Nanobody variants against an archaeal prefoldin beta subunit

This site on prefoldin subunit beta, from a Candidatus Bathyarchaeota archaeon, mixes leucines with glutamines and charged side chains on a largely helical surface. A binder has to cover the greasy parts without taking water from polar groups and leaving them unpartnered. All structures and binding effects described here are computed predictions, not experimental measurements.

Target sequence: MSQELPLQLQEKLSRLQQLQQTLESLYIQKEQAKLEAREIESTLQELSSIDENTPVYRVTGRILIKKNKVDLINELNEQRELVKVRISAIERQETKVRERATELETDLKNALSGSRESAAA

Starting nanobody: EVQLVESGGGLVQAGGSLRLSCAASGFIVLLSSMYWYRQAPGKQRVVVASITSLGRTTYSNSVKGRFTISRDNAKNTVYLQMNSLKPEDTAVYYCARKVFDDDGISLHWGQGTQVTVSS

Computed backbone of the complex, before any changes:
Amino acid sequence: MSQELPLQLQEKLSRLQQLQQTLESLYIQKEQAKLEAREIESTLQELSSIDENTPVYRVTGRILIKKNKVDLINELNEQRELVKVRISAIERQETKVRERATELETDLKNALSGSRESAAA
Amino acid sequence: EVQLVESGGGLVQAGGSLRLSCAASGFIVLLSSMYWYRQAPGKQRVVVASITSLGRTTYSNSVKGRFTISRDNAKNTVYLQMNSLKPEDTAVYYCARKVFDDDGISLHWGQGTQVTVSS
């Protein structure tokens, strides 16, 4: 069969490809969020090993800004929880999109097989 | 029992052409994102071309304008037309299929076919 499909099947294939692109985008977003979570965790580990009296500084562009260690830890803990929520939301969306893609792929497989095997019945 | 079997590799002079084939079984190429990768000696495997289920293609900068990925859905086969070959194109070329599963995105690989471009 040539590469020209009936219009209805072409529309379904287009939608499948869109869902697959969405899955790839969600995977990339999830991996980026996981990397951010690991970086926050590493920073918290380093801060926990520093004496309470050790001054802590944040690099902002070309300058150092003195920060309260306790405040910085609280900010990082809040950021960590926000990243966890973001990962969970991405995972829920990933599951939903994958289910839609699987259903559409099955529909397309059946339509393509039925077209090719109608003579065998 | 997904299989990807590459063929069409060989020895060719610089400036020459080859067409690689990837015969697929166990899945439908039309419904899949398909890739050609290559691995030069001592290097990591890198993507050179891709084709989506809708037929949209992408190419690495190093092969753009010289290589063309295509497919024949009736034969369930993917091709890589390689023109204006250079010695730096020497590599094992792999066909790959993108898979979406519960663990994320992965690739199923073929066994590869050697392409050698002599000066």
């Amino acid at each position: 069969m040539s590469q020209e499909l009936p219009l209805q099947l072409q529309e379904k294939l287009s939608r499948l490809q869109q869902l697959q692109q969405t899955l790839e985008s969600l995977y990339i977003q999830k991996e980026q969020a996981k990397l951010e979570a690991r970086e926050i965790e590493s920073t918290l580990q380093e801060l926990s090993s520093i004496d309470e009296n050790t001054p802590v500084y944040r690099v902002t562009g070309r300058i150092l800004i003195k920060k309260n260690k306790v405040d910085l830890i609280n900010e990082l803990n809040e950021q960590r929880e926000l990243v966890k929520v973001r990962i969970s939301a991405i995972e829920r969306q990933e599951t939903k999109v994958r289910e839609r893609a699987t259903e559409l792929e099955t529909d397309l497989k059946n339509a393509l097989s039925g077209s090719r095997e109608s003579a065998a019945a | 029992e997904v299989q990807l079997v590459e063929s069409g590799g060989g020895l060719v002079q610089a400036g020459g052409s080859l067409r690689l084939s990837c015969a697929a079984s166990g899945f439908i190429v039309l419904l899949s994102s398909m890739y050609w990768y290559r691995q030069a000696p001592g290097k990591q495997r890198v993507v050179v071309a891709s084709i989506t289920s809708l037929g949209r293609t992408t190419y690495s900068n190093s092969v753009k304008g010289r290589f063309t990925i295509s497919r024949d859905n009736a034969k369930n086969t993917v091709y890589l037309q390689m023109n204006s070959l250079k010695p730096e194109d020497t590599a094992v070329y792999y066909c790959a299929r993108k898979v979406f599963d519960d663990d994320g995105i992965s690739l199923h690989w073929g066994q590869g076919t050697q392409v050698t471009v002599s000066s």

Numbering runs sequentially along each chain, not by an antibody scheme. At the start, the binder's CDR1 lays Ile28, Leu30 and Leu31 over the target's leucine-rich patch, CDR2 sits by target Leu13 and Gln17, and CDR3 combines packing with salt bridges to target Glu24 and Arg98. Each trial modifies the current lead, and its replacements carry forward only if the variant takes over that role.

Trial 1. Asp102Ser, in CDR3, leaves the modelled interaction about as strong as before. The aspartate forms a salt bridge with target Arg98, which serine only grazes. That charge pair apparently adds little net benefit, and the starting design remains the current lead.

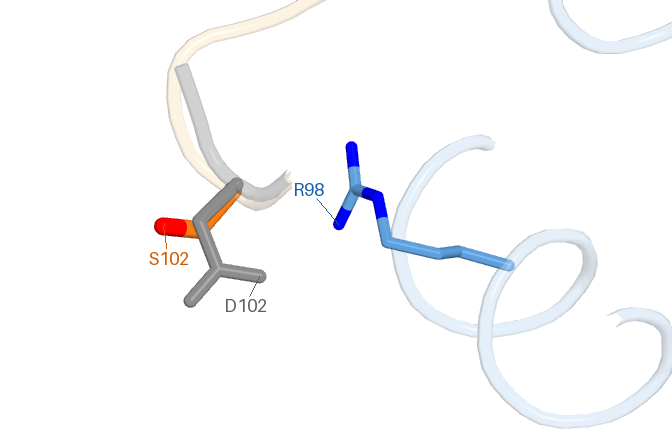
Asp102Ser beside target Arg98, with the old side chain in gray, the new one in orange and the target in blue. Dashes in these pictures mark polar contacts in a single prediction; the discussion ignores those that don't recur across predictions.

Trial 2. With Leu54Trp in CDR2, the modelled interaction gets stronger. Leucine rests against target Leu13, Ser14 and Gln17, whereas the broad indole lies against Gln17 and Gln21. Binder Ser53 gains hydrogen bonds to target Gln17 and Gln20, and binder Arg97 pairs with target Glu105, although binder Leu30 leaves target Leu5. The benefit may therefore come partly from other residues. This variant becomes the current lead.

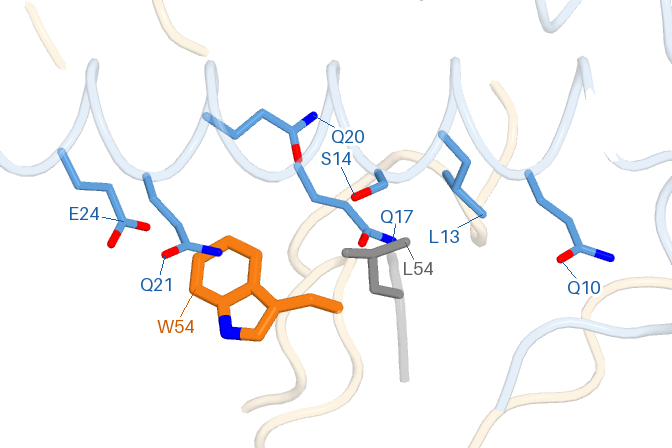
Leu54Trp among target Leu13, Ser14, Gln17 and Gln21.

Trial 3. Ser53Val, next door, makes the modelled interaction much weaker. The serine hydrogen-bonds to target Gln20 and, through its backbone, to Gln17. Valine has no hydroxyl and its branch may fit poorly beside binder Trp54, but the variant yields no reliable pose in which to check this.

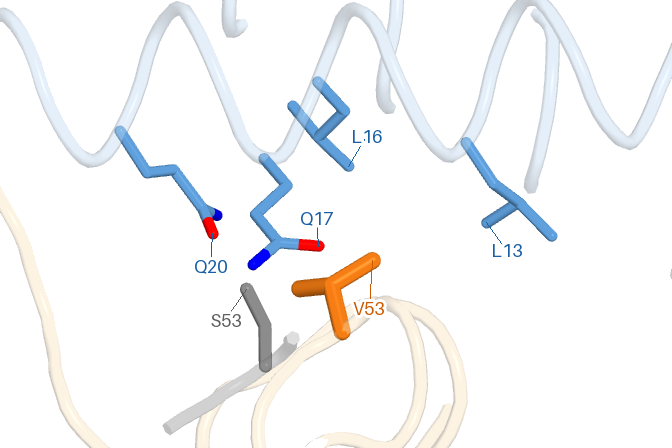
Ser53Val with target Leu13, Leu16, Gln17 and Gln20.

Trial 4. Lys98Phe in CDR3 greatly weakens the modelled interaction. The lysine pairs with target Glu24, and a neutral ring cannot replace that salt bridge. Losing it is a plausible cause, though the binder's placement is now uncertain.

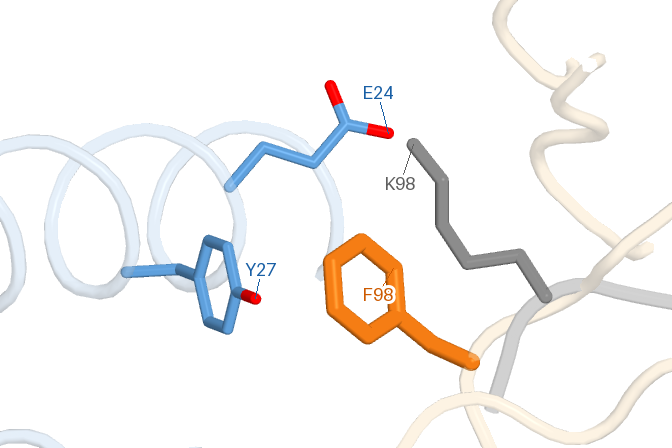
Lys98Phe near target Glu24 and Tyr27.

Trial 5. Leu30Phe + Leu31Trp + Phe100Ile gives a far weaker modelled interaction. In the current lead, the CDR1 leucines cover target Leu13, Leu16 and Leu108, while the CDR3 phenylalanine lies across target Gln20, Leu23 and Glu24. All the replacements are hydrophobic, which suggests a problem of shape, but no trustworthy pose emerges and none can be singled out.

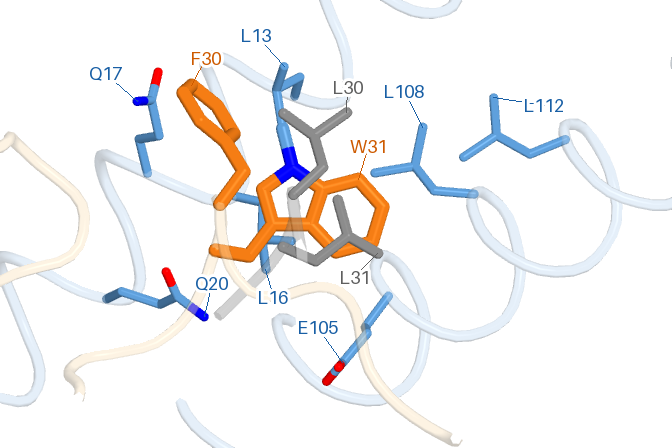
Leu31Trp and Leu30Phe amid target Leu13, Leu16, Leu108 and Leu112.

Trial 6. After Ile28Thr in CDR1, the modelled interaction is weaker. Isoleucine nestles against target Lys109 and Leu112. The smaller, more polar threonine probably covers that surface less well, although its contacts cannot be assigned with confidence.

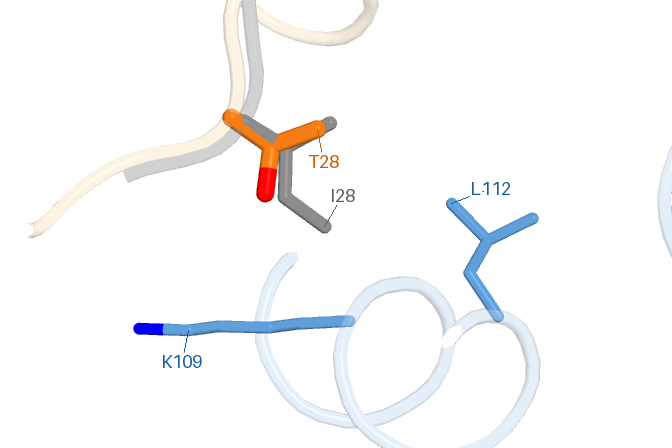
Ile28Thr next to target Lys109 and Leu112.

Trial 7. Trp54Leu + Thr58Asn + Asp102Ser weakens the modelled interaction. Leucine returns to target Leu13, Ser14 and Gln17, and the backbone hydrogen bonds from binder Leu31 and Ser53 disappear. Neither residue at binder position 58 holds a steady contact, and Ser102 again gives up the bridge to target Arg98. Trials 1 and 2 point to removal of the tryptophan as the likeliest cause.

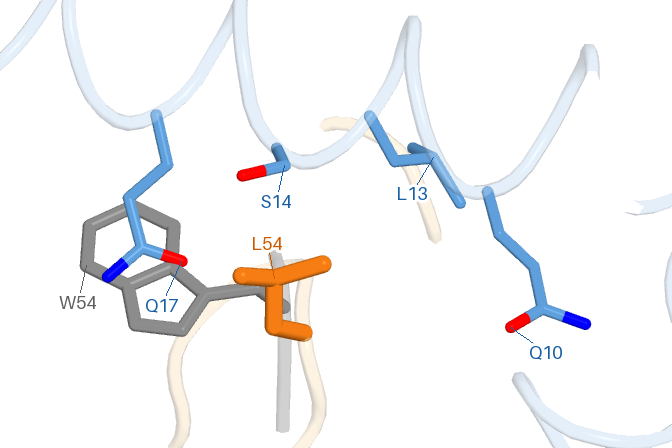
Trp54Leu by target Leu13, Ser14 and Gln17, with the old binder laid onto the new pose.

Trial 8. With Phe100Met + Asp101Trp in CDR3, the modelled interaction gets much weaker. A flexible chain replaces the ring lying on target Gln20, Leu23 and Glu24, and a bulky indole replaces an aspartate that just brushes target Arg98. Either could upset the loop, and the prediction settles on no clear arrangement.

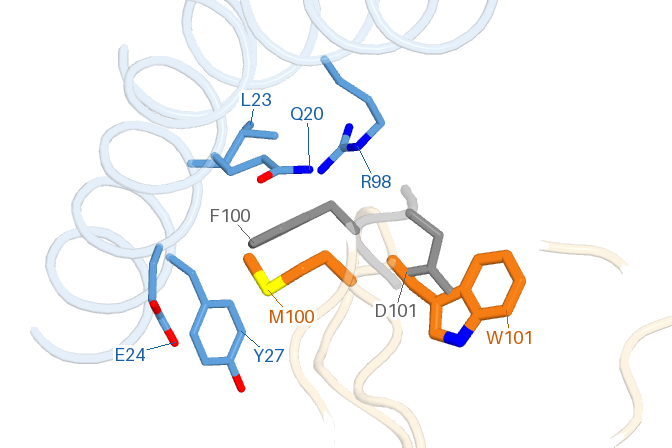
Phe100Met and Asp101Trp with target Gln20, Leu23, Glu24 and Arg98.

Trial 9. Gly55Asn + Asp101Thr produces a weaker modelled interaction. In CDR3, threonine gains a backbone hydrogen bond to target Arg98, while CDR2 position 55 has no stable contact before or after. The contacts do not explain the loss.

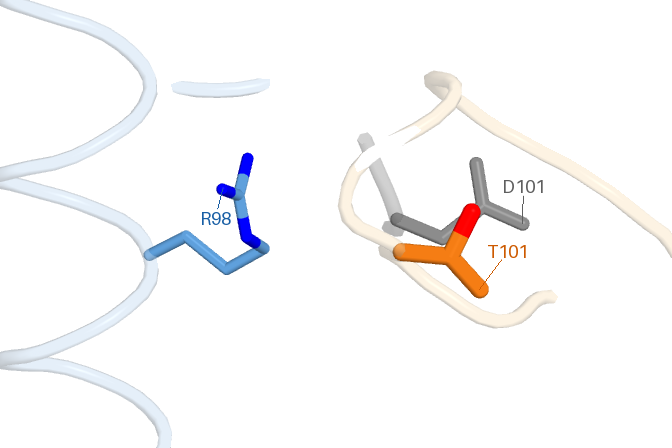
Asp101Thr beside target Arg98.

Trial 10. Ile28Thr + Leu31Asp + Gly104Asp leaves the modelled interaction far weaker. No dependable pose remains, but the binder's Asp31 would put a charge where leucine covers target Leu16 and Leu108, and burying a carboxylate is costly. Ile28Thr is already unfavorable alone, and replacing the CDR3 glycine that skims target Tyr27, Lys30 and Glu94 may add to the damage.

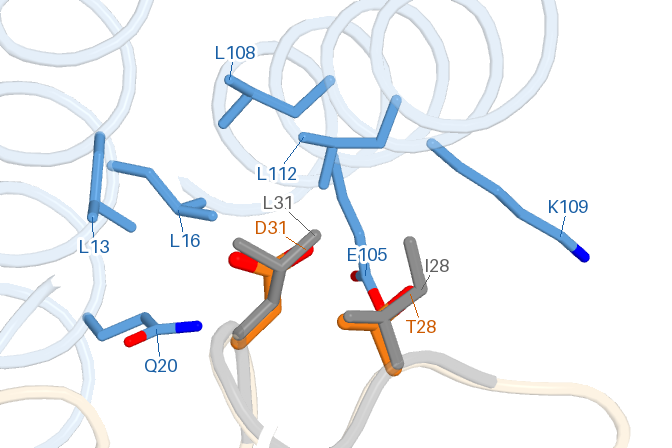
Leu31Asp and Ile28Thr near target Leu16, Leu108, Lys109 and Leu112, with the variant laid onto the earlier design's pose.

Trial 11. Ser33Ile + Ser53Val + Trp54Leu strengthens the modelled interaction. The binder's Val53 trades serine's hydrogen bonds for packing against target Leu13, and its Leu54 covers target Leu13, Ser14 and Gln17. Target Gln17 gains hydrogen bonds with that leucine's backbone and binder Thr52, though the bridge to target Glu105 goes. In CDR1, Ile33 just reaches target Gln20 and Glu24, where serine had no steady contact. Given trial 3, valine seems to depend on its neighbors, perhaps needing the smaller residue at 54. All three replacements enter the current lead.

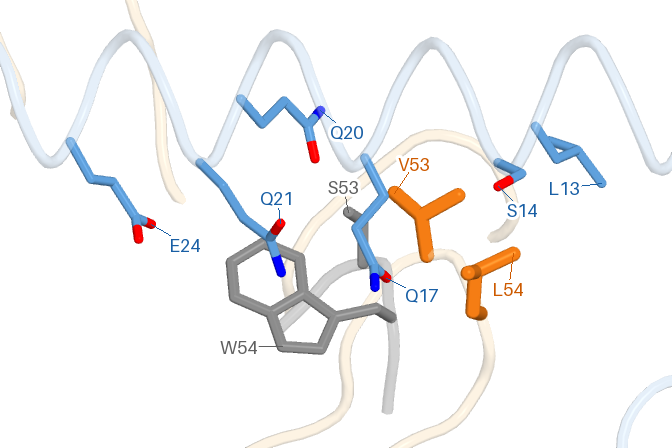
Trp54Leu and Ser53Val among target Leu13, Ser14, Gln17 and Gln20.

Trial 12. Under Phe100Val + Gly104Asn, the modelled interaction gets weaker. Valine keeps target Leu23 and Glu24 and adds a backbone hydrogen bond to Arg98, but no longer covers Gln20. Asparagine, like glycine, hardly meets target Tyr27. Binder Asp102 gains a backbone hydrogen bond to target Lys30 yet approaches target Glu94, so both reduced packing and charge repulsion may contribute.

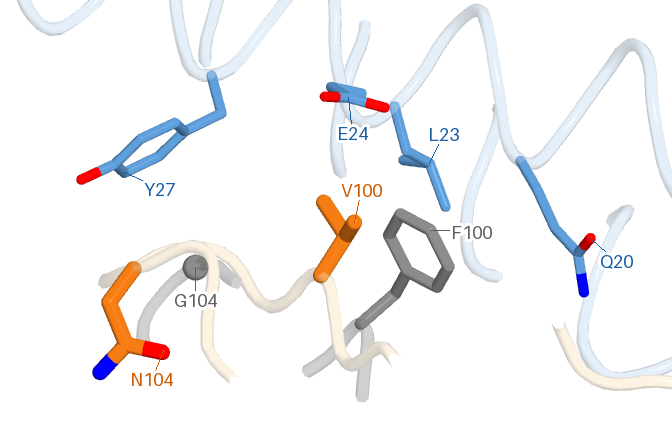
Phe100Val and Gly104Asn with target Gln20, Leu23, Glu24 and Tyr27.

Trial 13. Thr52Gly + Phe100His + Gly104Ala sharply weakens the modelled interaction. Glycine removes the CDR2 hydroxyl that bonds to target Gln17, histidine offers a more polar ring to target Leu23, and alanine restricts the backbone near target Tyr27. Any of these could matter, since the complex is too uncertain to interpret.

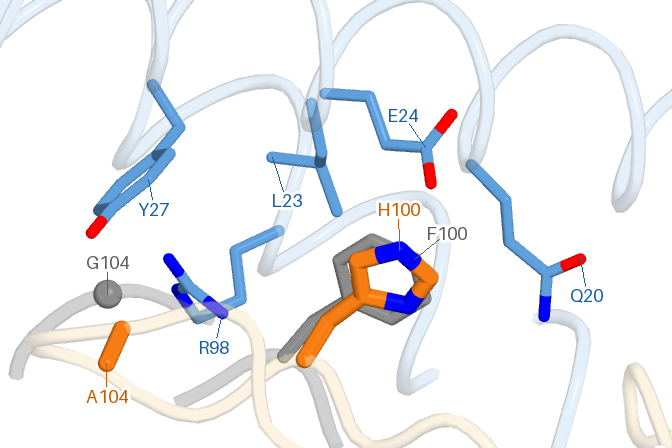
Phe100His and Gly104Ala near target Gln20, Leu23, Glu24 and Tyr27.

Trial 14. Ile33Asn in CDR1 makes the modelled interaction weaker. Asparagine turns a glancing contact with target Gln20 into a hydrogen bond, while binder Ile28 loses its packing against target Leu112. The new bond may not repay the cost of stripping water from the amide.

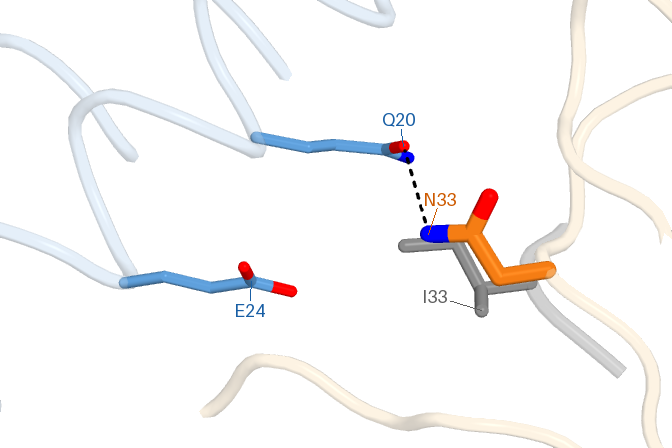
Ile33Asn beside target Gln20 and Glu24.

Trial 15. Leu54Thr + Arg56Gln, both in CDR2, yields a stronger modelled interaction. Threonine keeps the packing against target Leu13, Ser14 and Gln17, and now bonds to Gln17 through its side chain. Glutamine also bonds to target Gln17, whereas arginine had no lasting partner. Target Leu16 passes from binder Leu31 to Val53. Satisfying the target's amide while keeping it covered plausibly explains the gain, and the pair joins the current lead.

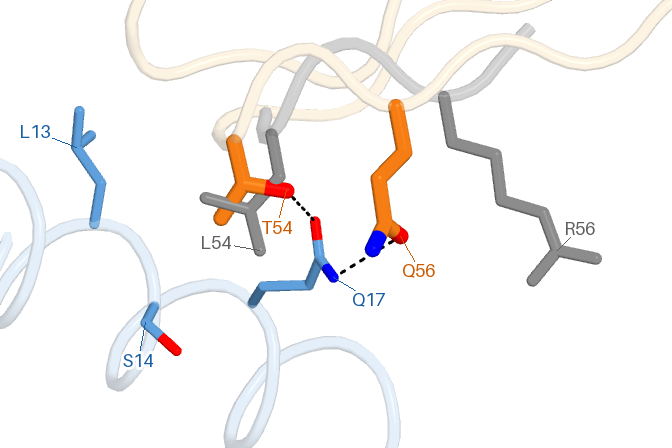
Leu54Thr and Arg56Gln with target Leu13, Ser14 and Gln17.

Trial 16. With Thr52Gly + Val53Ile + Gln56Arg, the modelled interaction weakens. Isoleucine meets target Leu13, Leu16 and Gln17 just as valine does, but glycine and arginine both abandon hydrogen bonds to Gln17. Packing also thins at binder Leu30, Ile33 and Phe100. The broken polar network is a reasonable suspect, though it is not tested alone.

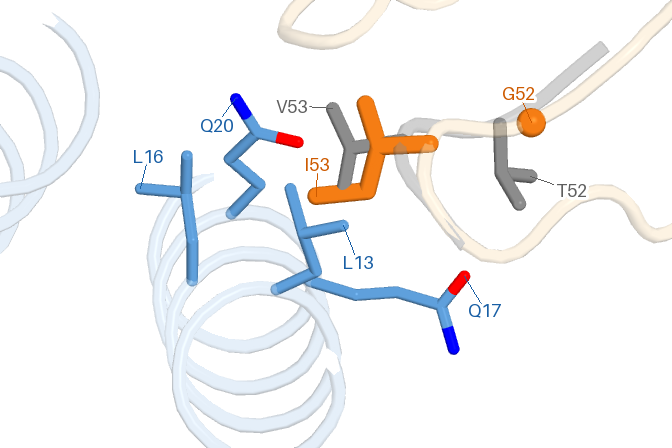
Val53Ile and Thr52Gly by target Leu13, Leu16, Gln17 and Gln20.

Trial 17. Leu31Tyr + Thr54Lys + Asp102Pro makes the modelled interaction much weaker. Tyrosine actually extends CDR1's packing to target Leu16 and hydrogen-bonds to the backbone of target Leu108 and Lys109. Lysine, however, loses target Leu13 and bonds to Gln17 only through its backbone, while binder Val53 leaves target Leu16 and Gln17. Proline rests against target Arg98 without a salt bridge. Disruption of CDR2 or a constrained CDR3 may outweigh the added contacts.

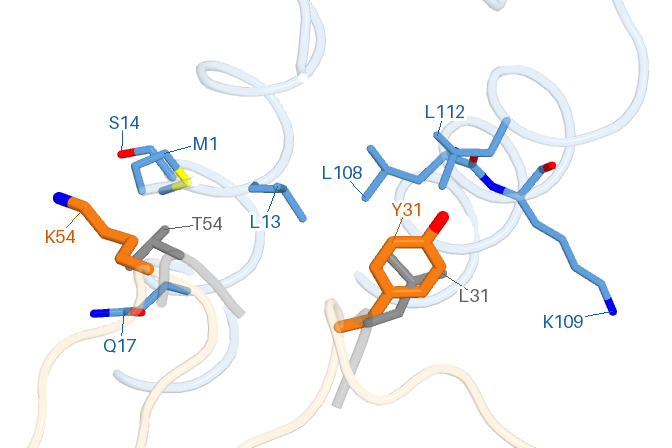
Leu31Tyr and Thr54Lys among target Leu13, Gln17, Leu108, Lys109 and Leu112.

The best design overall comes from trial 15 and differs from the start by Ser33Ile + Ser53Val + Leu54Thr + Arg56Gln. Its modelled interaction is far stronger than the starting one, with moderate confidence in the predicted interface.

Final sequence: EVQLVESGGGLVQAGGSLRLSCAASGFIVLLSIMYWYRQAPGKQRVVVASITVTGQTTYSNSVKGRFTISRDNAKNTVYLQMNSLKPEDTAVYYCARKVFDDDGISLHWGQGTQVTVSS

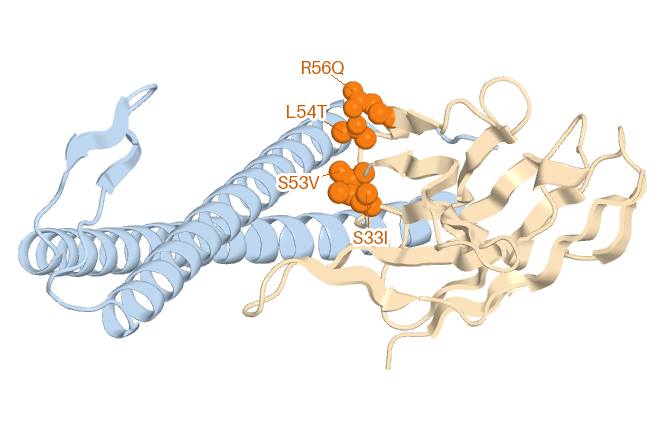
The whole final complex, with the target pale blue, the binder pale orange and side chains that differ from the start as orange spheres.

For this target, the predictions favor aliphatic side chains over the leucine patch, with binder Ile28, Leu30 and Leu31 covering target Leu5, Leu13, Leu108, Lys109 and Leu112. At binder position 33, beside target Gln20, they prefer isoleucine to asparagine. In CDR2 they favor a combination: Val53 against target Leu13 and Leu16, with neutral hydrogen-bonding side chains at 52, 54 and 56 around target Gln17. In CDR3 they favor Lys98 opposite target Glu24 and retention of Phe100 across target Gln20 and Leu23, although that ring is only ever replaced alongside other residues. Binder Ile105 contacts target Glu24 and Tyr27 but is untested, and the charge at binder position 102 looks dispensable in the starting design.

The predictions disfavor threonine at binder position 28, Val53 introduced alone beside Trp54, and combinations that put charge or large rings in place of the CDR1 leucines. They also suggest that an extra hydrogen bond is worth having only when the surrounding fit holds up.